Substitutions in a minibinder against ATP synthase subunit delta

A helical protein surface that mixes hydrophobic side chains with charged and polar ones poses a problem of fit: a binder has to cover the greasy parts without burying polar groups that have no partner. Here the surface belonged to ATP synthase subunit delta from a Marinimicrobia bacterium, and the binder was a helical protein of 65 residues. All structures were predicted and every binding outcome was inferred from them, with nothing measured.

Target sequence: MKNSYKYAKTLFDICLKTDKVTTLKKEFEVIAYLYKKVSTFRLILITKKIDTKIKADIINNTLKMLDPLTLEFLNIIIENNYSNELLNIISRFNHLSESQLGLNKVDIITATKLSDEEIKSLSIKIDGILNNSPSVNNIEDPSIIGGLKLRVGNNVFDNSVSYQINQLKKTLHNM

Starting binder: SSKEYWEYLFELEETPEGIKTFIKMGYKQVKAVMMIFQEVDDDPNIDFEEYLEGYTDMDLLKMVN

Structure prediction before any mutation:
Amino acid sequence: MKNSYKYAKTLFDICLKTDKVTTLKKEFEVIAYLYKKVSTFRLILITKKIDTKIKADIINNTLKMLDPLTLEFLNIIIENNYSNELLNIISRFNHLSESQLGLNKVDIITATKLSDEEIKSLSIKIDGILNNSPSVNNIEDPSIIGGLKLRVGNNVFDNSVSYQINQLKKTLHNM
Amino acid sequence: SSKEYWEYLFELEETPEGIKTFIKMGYKQVKAVMMIFQEVDDDPNIDFEEYLEGYTDMDLLKMVN
Repeated sequence: MKNSYKYAKTLFDICLKTDKVTTLKKEFEVIAYLYKKVSTFRLILITKKIDTKIKADIINNTLKMLDPLTLEFLNIIIENNYSNELLNIISRFNHLSESQLGLNKVDIITATKLSDEEIKSLSIKIDGILNNSPSVNNIEDPSIIGGLKLRVGNNVFDNSVSYQINQLKKTLHNM
Repeated sequence: SSKEYWEYLFELEETPEGIKTFIKMGYKQVKAVMMIFQEVDDDPNIDFEEYLEGYTDMDLLKMVN
């Protein structure tokens, strides 16, 4: 249990730095299918009756089209005899990946709805700050008085009204 | 039946010759799944798991010589 999180977190951090989160998430979908639904695959991985070098040869040959990082991870799992935790590791990796993908979603919460031009201008500024090509959505909330809120994942930023207005004015002026 | 198939797989693990057969079966089935994955991976409209529901373990074995 604790080791499964360490494996998933370590792999996830590498994927963040190398821009492979989406790639590994997709490839783990195939691996999870094999483990759950192809009984011979699961049994080959977990049985102690088959030498780990033979397991590695099977993986490296049959899954050769997968990303080298995915293959390296599977070889480490096999070498450490940790294959019985593979689904747990994948589940933890998917959870981390989904939380990170939620960080690409940005909600702009305002008392009145912004124009399409205002949204585009703010989106460019947010992209410049976050550098992650955010999916930006404007949410109208009349209960907000004189302010702008940014929601990025689970974080909410309630910035100074004057600062946000000045940035908006500059954006609209350059149109 | 799938129950009889599982009993067959467990019996194969009991002998060295059975283990060799078991490894060969697993190799073929994994390779068949990966062939299907490569075929459908380019089409975002295809759900990989849903597509594979139409294939039995024996179907997978027959796809690879």

The starting binder could not be placed on the target with confidence. Each variant was made from the best design so far and compared with it.

Carrying valine 33 to leucine, the binder was predicted to be impaired in binding relative to the start. The substitution added a carbon to a hydrophobic side chain in the binder's second helix. Neither version had a reliable pose, so contacts could not explain the loss. Valine stayed.

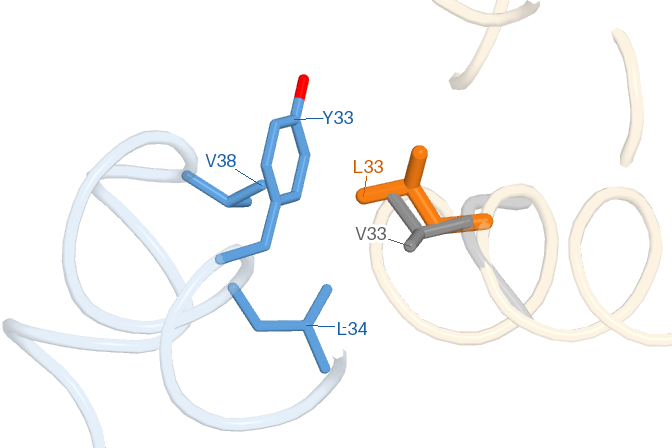
Valine 33 to leucine, with the old side chain in gray, the new one in orange, and target Tyr33, Leu34 and Val38 in blue. These views use one predicted model apiece and draw its polar contacts as dashes; a bond that most other predictions lack is treated as absent in the text.

For the binder carrying methionine 34 to histidine, the modelled association was disfavored relative to the start. A flexible hydrophobic chain in the second helix became a polar ring. The position may prefer a nonpolar residue, although no dependable pose supported that reading. Methionine was retained.

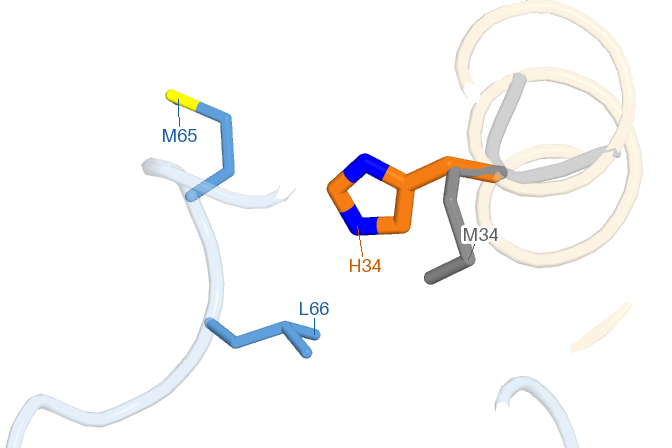
Methionine 34 to histidine, with the old binder laid onto the new pose and target Met65 and Leu66 drawn.

In this binder, isoleucine 19 to phenylalanine reduced predicted binding. An aromatic ring replaced a branched aliphatic chain in the second helix, but the placement remained too uncertain to show why it did worse. The substitution was dropped.

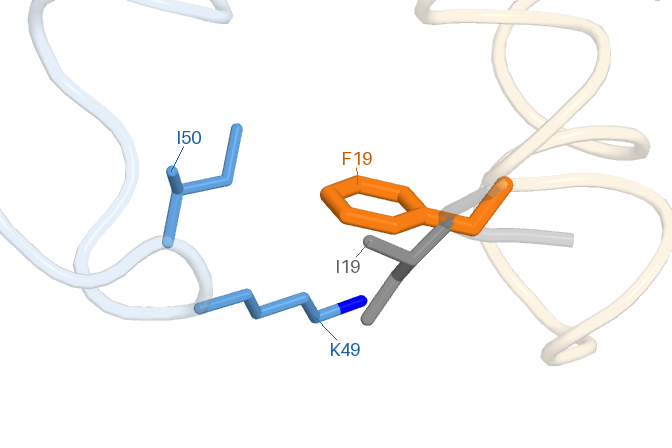
Isoleucine 19 to phenylalanine, shown with target Lys49 and Ile50.

When isoleucine 23 to valine was introduced, the computed verdict was essentially no change. The smaller side chain, also in the second helix, rested against target Ile58, whereas the start had offered no trustworthy contacts. This brought no advantage, and isoleucine stayed.

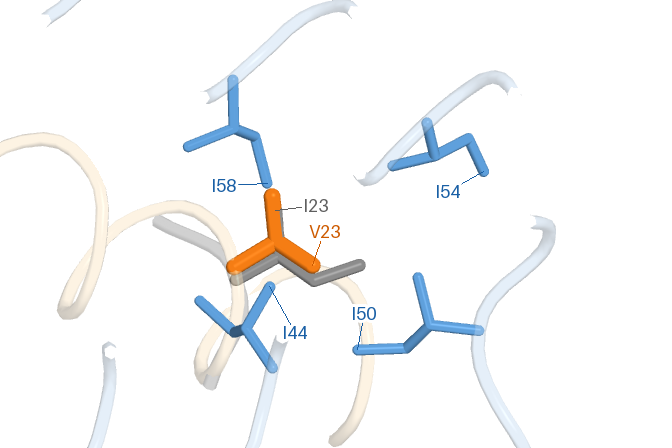
Isoleucine 23 to valine, shown with target Ile44, Ile50, Ile54 and Ile58.

Next came glutamate 49 to alanine, which left predicted binding about the same. Removing a negative charge from the binder's third helix did not settle its position on the target. The start remained the best design so far.

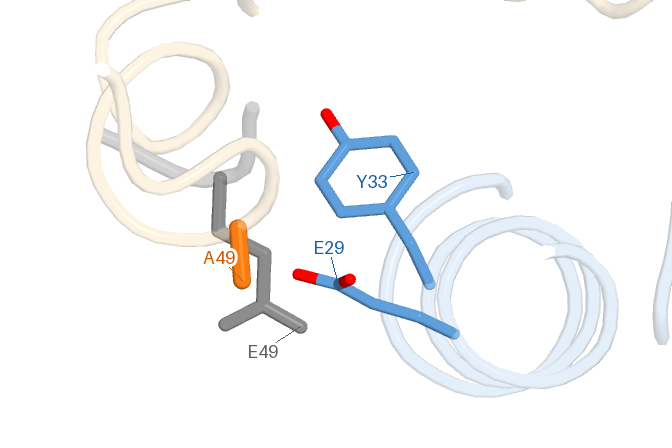
Glutamate 49 to alanine, shown with target Glu29 and Tyr33.

There was reason to expect that valine 30 to isoleucine made binding stronger. The binder now took a defined pose, with Ile30 of its second helix nestled against target Leu34, Phe41 and Thr62. Isoleucine keeps the branching of valine and reaches one carbon farther, which probably let it fill this largely hydrophobic patch and anchor the helix. The substitution was carried forward.

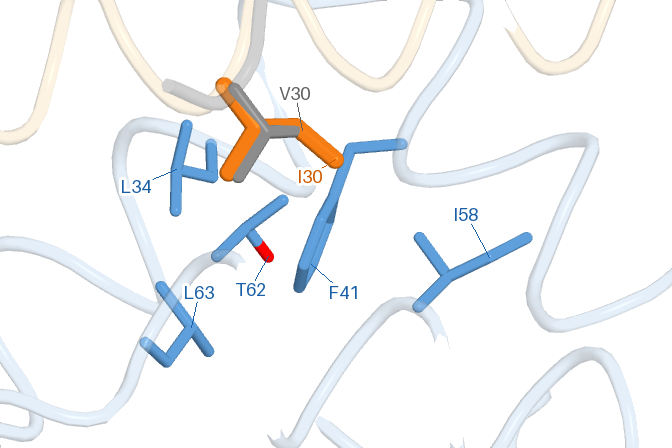
Valine 30 to isoleucine, shown with target Leu34, Phe41, Ile58, Thr62 and Leu63.

Carrying aspartate 57 to valine, the binder was about unchanged in predicted binding. The aspartate, in the fourth helix, had only grazed the target from Lys37 to Thr40, and valine made no lasting contact. Elsewhere, binder Glu7 gained a salt bridge to target Arg42 and contact with Ser39 and Leu43, while binder Phe22 left target Ile50. These shifts may have offset one another. Aspartate was kept.

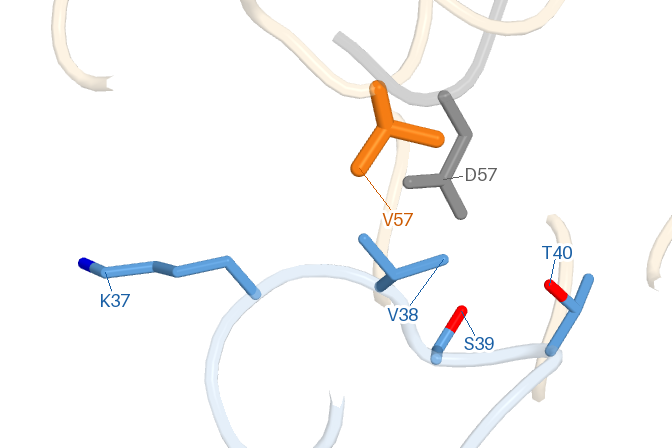
Aspartate 57 to valine, shown with target Lys37, Val38, Ser39 and Thr40.

For the binder carrying leucine 60 to methionine, the modelled association was on par with the best design so far. This fourth-helix residue brushed target Val38 as leucine and target Tyr33 as methionine, apparently too lightly to matter. Binder Lys3 and Glu7 picked up contacts and binder Phe22 again lost target Ile50, with no net benefit. Leucine stayed.

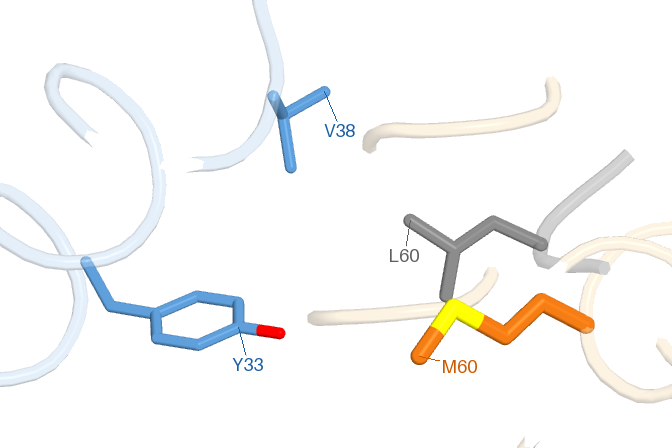
Leucine 60 to methionine, shown with target Tyr33 and Val38.

Leucine 52 to methionine boosted predicted binding. Both side chains lay against target Tyr33 from the third helix, and binder Asp41 actually lost a salt bridge to target Lys26, so the contacts alone did not explain the gain. Possibly the unbranched, sulfur-containing chain fitted the aromatic ring more closely. Met52 joined Ile30 in the best design so far.

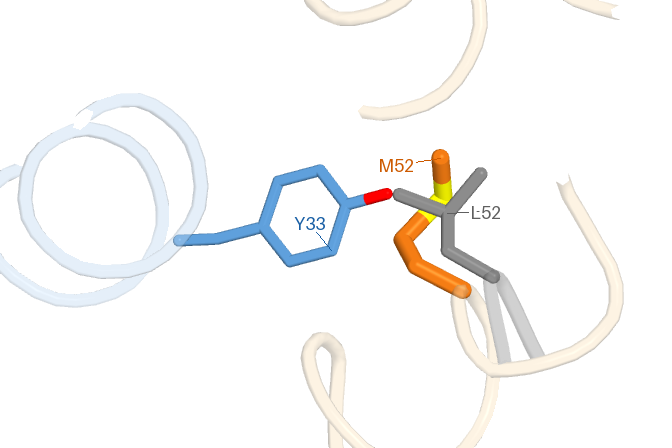
Leucine 52 to methionine, shown with target Tyr33.

When tyrosine 27 to leucine was introduced, the computed verdict was impairment. From the second helix, the tyrosine had hydrogen bonded to target Asn61 and pressed against both Asn61 and Thr62. Leucine, shorter and without a hydroxyl, merely skimmed target Ile44. The pose shifted: binder Phe37 met target Glu27 and Leu66, while binder Phe22 and Ile23 both lost target Ile50, and Phe22 also left Ile44. The tyrosine seemed to help hold the helix in register, and it was retained.

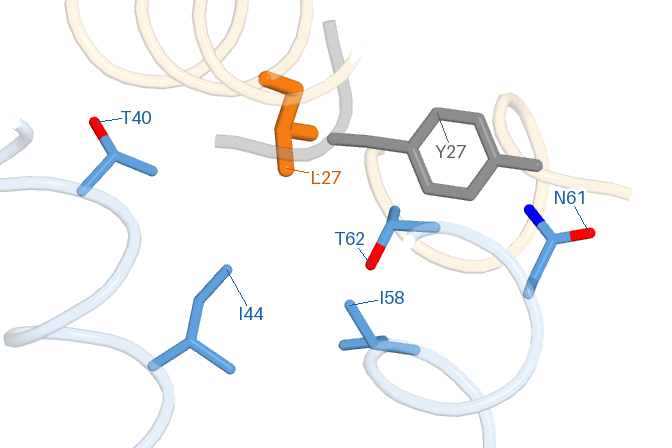
Tyrosine 27 to leucine, shown with target Thr40, Ile44, Ile58, Asn61 and Thr62.

The next substitution was aspartate 41 to lysine, which was predicted to help binding. This binder loop residue kept its backbone hydrogen bond to target Lys26 but no longer packed against it. A backbone bond can survive a charge reversal, and the earlier salt bridge was already gone, which may explain why lysine was tolerated. No new contact accounted for the improvement itself. Lys41 was carried forward.

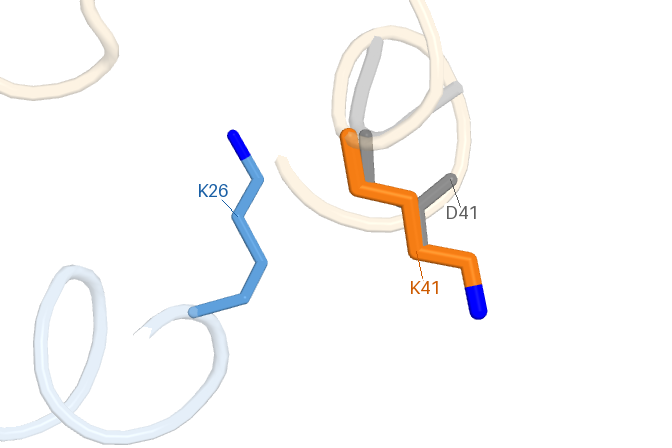
Aspartate 41 to lysine, shown with target Lys26.

Carrying both glutamate 14 to phenylalanine and glutamate 49 to isoleucine, the binder was about unchanged in predicted binding. In its first helix, Glu14 had lightly touched target Lys49, and phenylalanine found no steady partner. At binder position 49, a salt bridge to target Lys36 gave way to packing against target Glu29 and Tyr33. Target Arg42 gained a salt bridge from binder Glu7 but also a nearby like charge from binder Lys3, while binder Glu13 and Phe22 lost contacts. Neither substitution was kept.

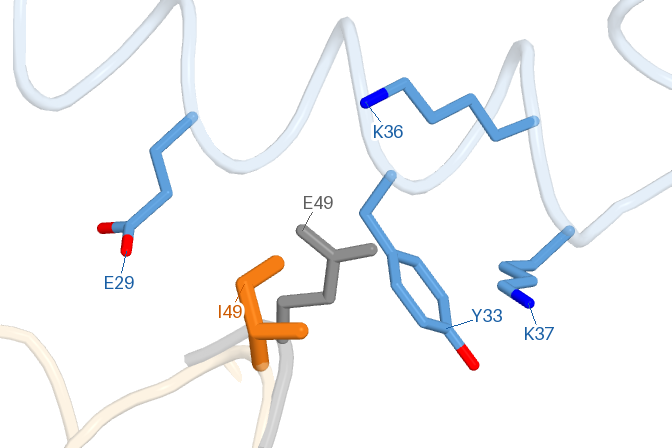
Glutamate 49 to isoleucine in the double variant, shown with target Glu29, Tyr33, Lys36 and Lys37.

For the binder carrying glutamate 49 to aspartate, the computed association was level with the best design so far. The shorter acid lost the salt bridge and only just reached target Tyr33 and Lys36. A new salt bridge between binder Glu14 and target Lys49 may have compensated. Glutamate stayed.

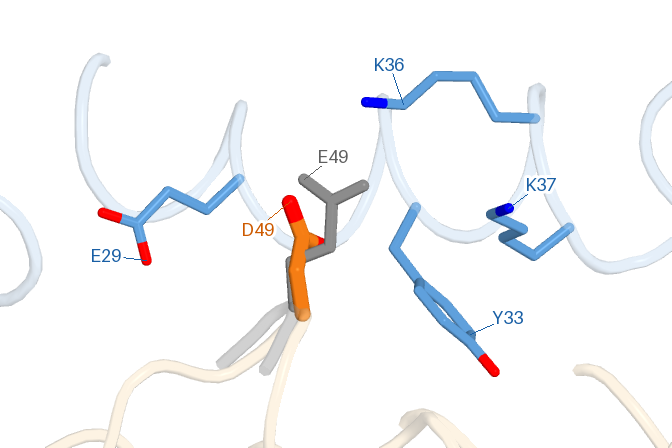
Glutamate 49 to aspartate, shown with target Glu29, Tyr33, Lys36 and Lys37.

On its own, glutamate 49 to isoleucine did not appreciably alter predicted binding. It again traded the bridge to target Lys36 for contact with target Glu29 and Tyr33. Binder Phe48 also met Glu29, but binder Asp47 brought a like charge close to that acid. With alanine, aspartate and isoleucine all neutral in effect, the salt bridge looked dispensable, and the position was left as it was.

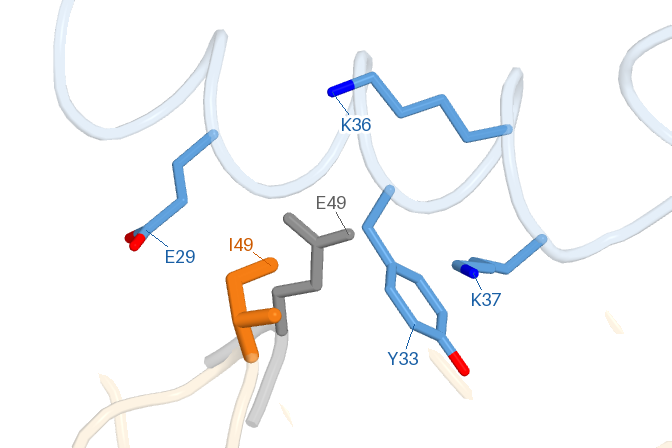
Glutamate 49 to isoleucine alone, shown with target Glu29, Tyr33, Lys36 and Lys37.

Aspartate 57 to glutamate was expected to make binding stronger. By this stage the aspartate formed a hydrogen bond to target Ser39. Glutamate, one methylene longer, bonded to both the side chain and the backbone of Ser39 and leaned on target Val38. Binder Leu9 also reached Ser39, and binder Glu13 exchanged a backbone bond to target Lys49 for a hydrogen bond to Thr47 and packing against Leu43. Since valine had done about as well as aspartate, a carboxylate here seemed to pay only with the extra reach. Glu57 was carried forward.

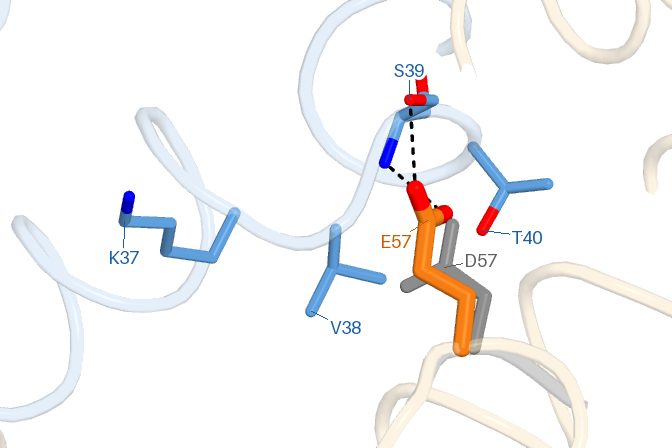
Aspartate 57 to glutamate, shown with target Lys37, Val38, Ser39 and Thr40.

When isoleucine 30 to asparagine and glutamate 57 to tyrosine were introduced together, the computed verdict was severe impairment. Asparagine hydrogen bonded to target Thr62 and touched Leu63, but abandoned Leu34 and Phe41. Tyrosine kept no stable contact, forfeiting the bonds to target Ser39. In the binder's first helix, Trp6 lost target Arg42 and Leu9 lost Ser39 and Thr40, and new contacts around target Lys26, Glu27 and Glu29 did not make up for it. A polar amide in a hydrophobic patch and the missing carboxylate were both plausible causes, but could not be separated. Both substitutions were discarded.

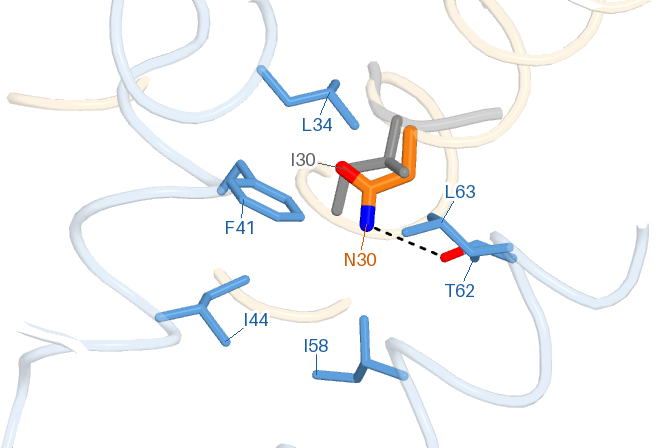
Isoleucine 30 to asparagine, shown with target Leu34, Phe41, Ile44, Ile58, Thr62 and Leu63.

Another variant paired phenylalanine 10 to leucine with phenylalanine 22 to valine, and the pair was predicted to help binding. Position 10, in the first helix, only brushed target Leu43 with either residue. In the second helix, Phe22 had lain against target Thr40, Leu43, Ile44 and Ile50, whereas valine just grazed the first three. Binder Tyr5 gained target Thr40, and binder Glu57 lost its packing against target Val38. Less bulk may have let the helices settle more comfortably, but the contacts gave no clear explanation and neither substitution was tested alone. Both were kept.

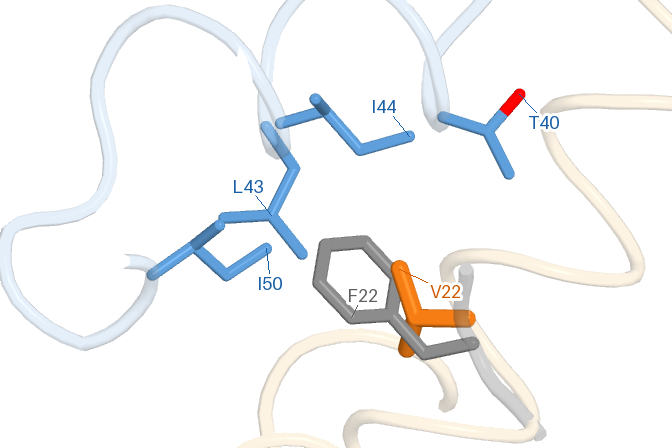
Phenylalanine 22 to valine, shown with target Thr40, Leu43, Ile44 and Ile50.

That variant was the best overall, differing from the start by Leu10, Val22, Ile30, Lys41, Met52 and Glu57. Its modelled interface was confident, and its predicted binding was far better than that of the start.

Final binder: SSKEYWEYLLELEETPEGIKTVIKMGYKQIKAVMMIFQEVKDDPNIDFEEYMEGYTEMDLLKMVN

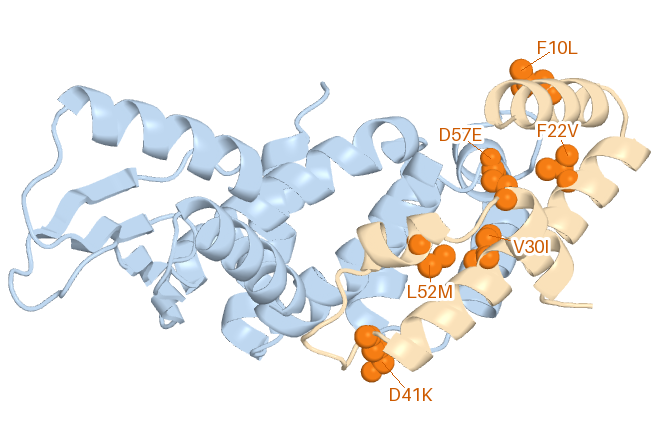
The whole final complex, with the target in pale blue, the binder in pale orange, and the side chains that differ from the start as orange spheres.

Against this target, the predictions favored a hydrophobic face on the binder's second helix. Isoleucine suited position 30, against target Leu34, Phe41 and Thr62. Around it, binder Ile19 lay on target Ile50, binder Tyr27 on target Ile58, Asn61 and Thr62, binder Val33 on target Tyr33 and Leu34, and binder Met34 on target Val30, Leu63, Met65 and Leu66. Beside that core, they favored methionine at binder position 52 against target Tyr33, and an acid at 57 long enough to reach both the backbone and the side chain of target Ser39. Lysine at binder position 41 and the smaller pair at 10 and 22 were also preferred, for less clear reasons, while positions 23, 49 and 60 tolerated what was tried.

The predictions argued against more bulk at binder positions 19 and 33 and a polar ring at 34, although those comparisons lacked reliable poses. They also disfavored trading the tyrosine at 27 for leucine and, most strongly, combining a polar residue at 30 with an aromatic one at 57.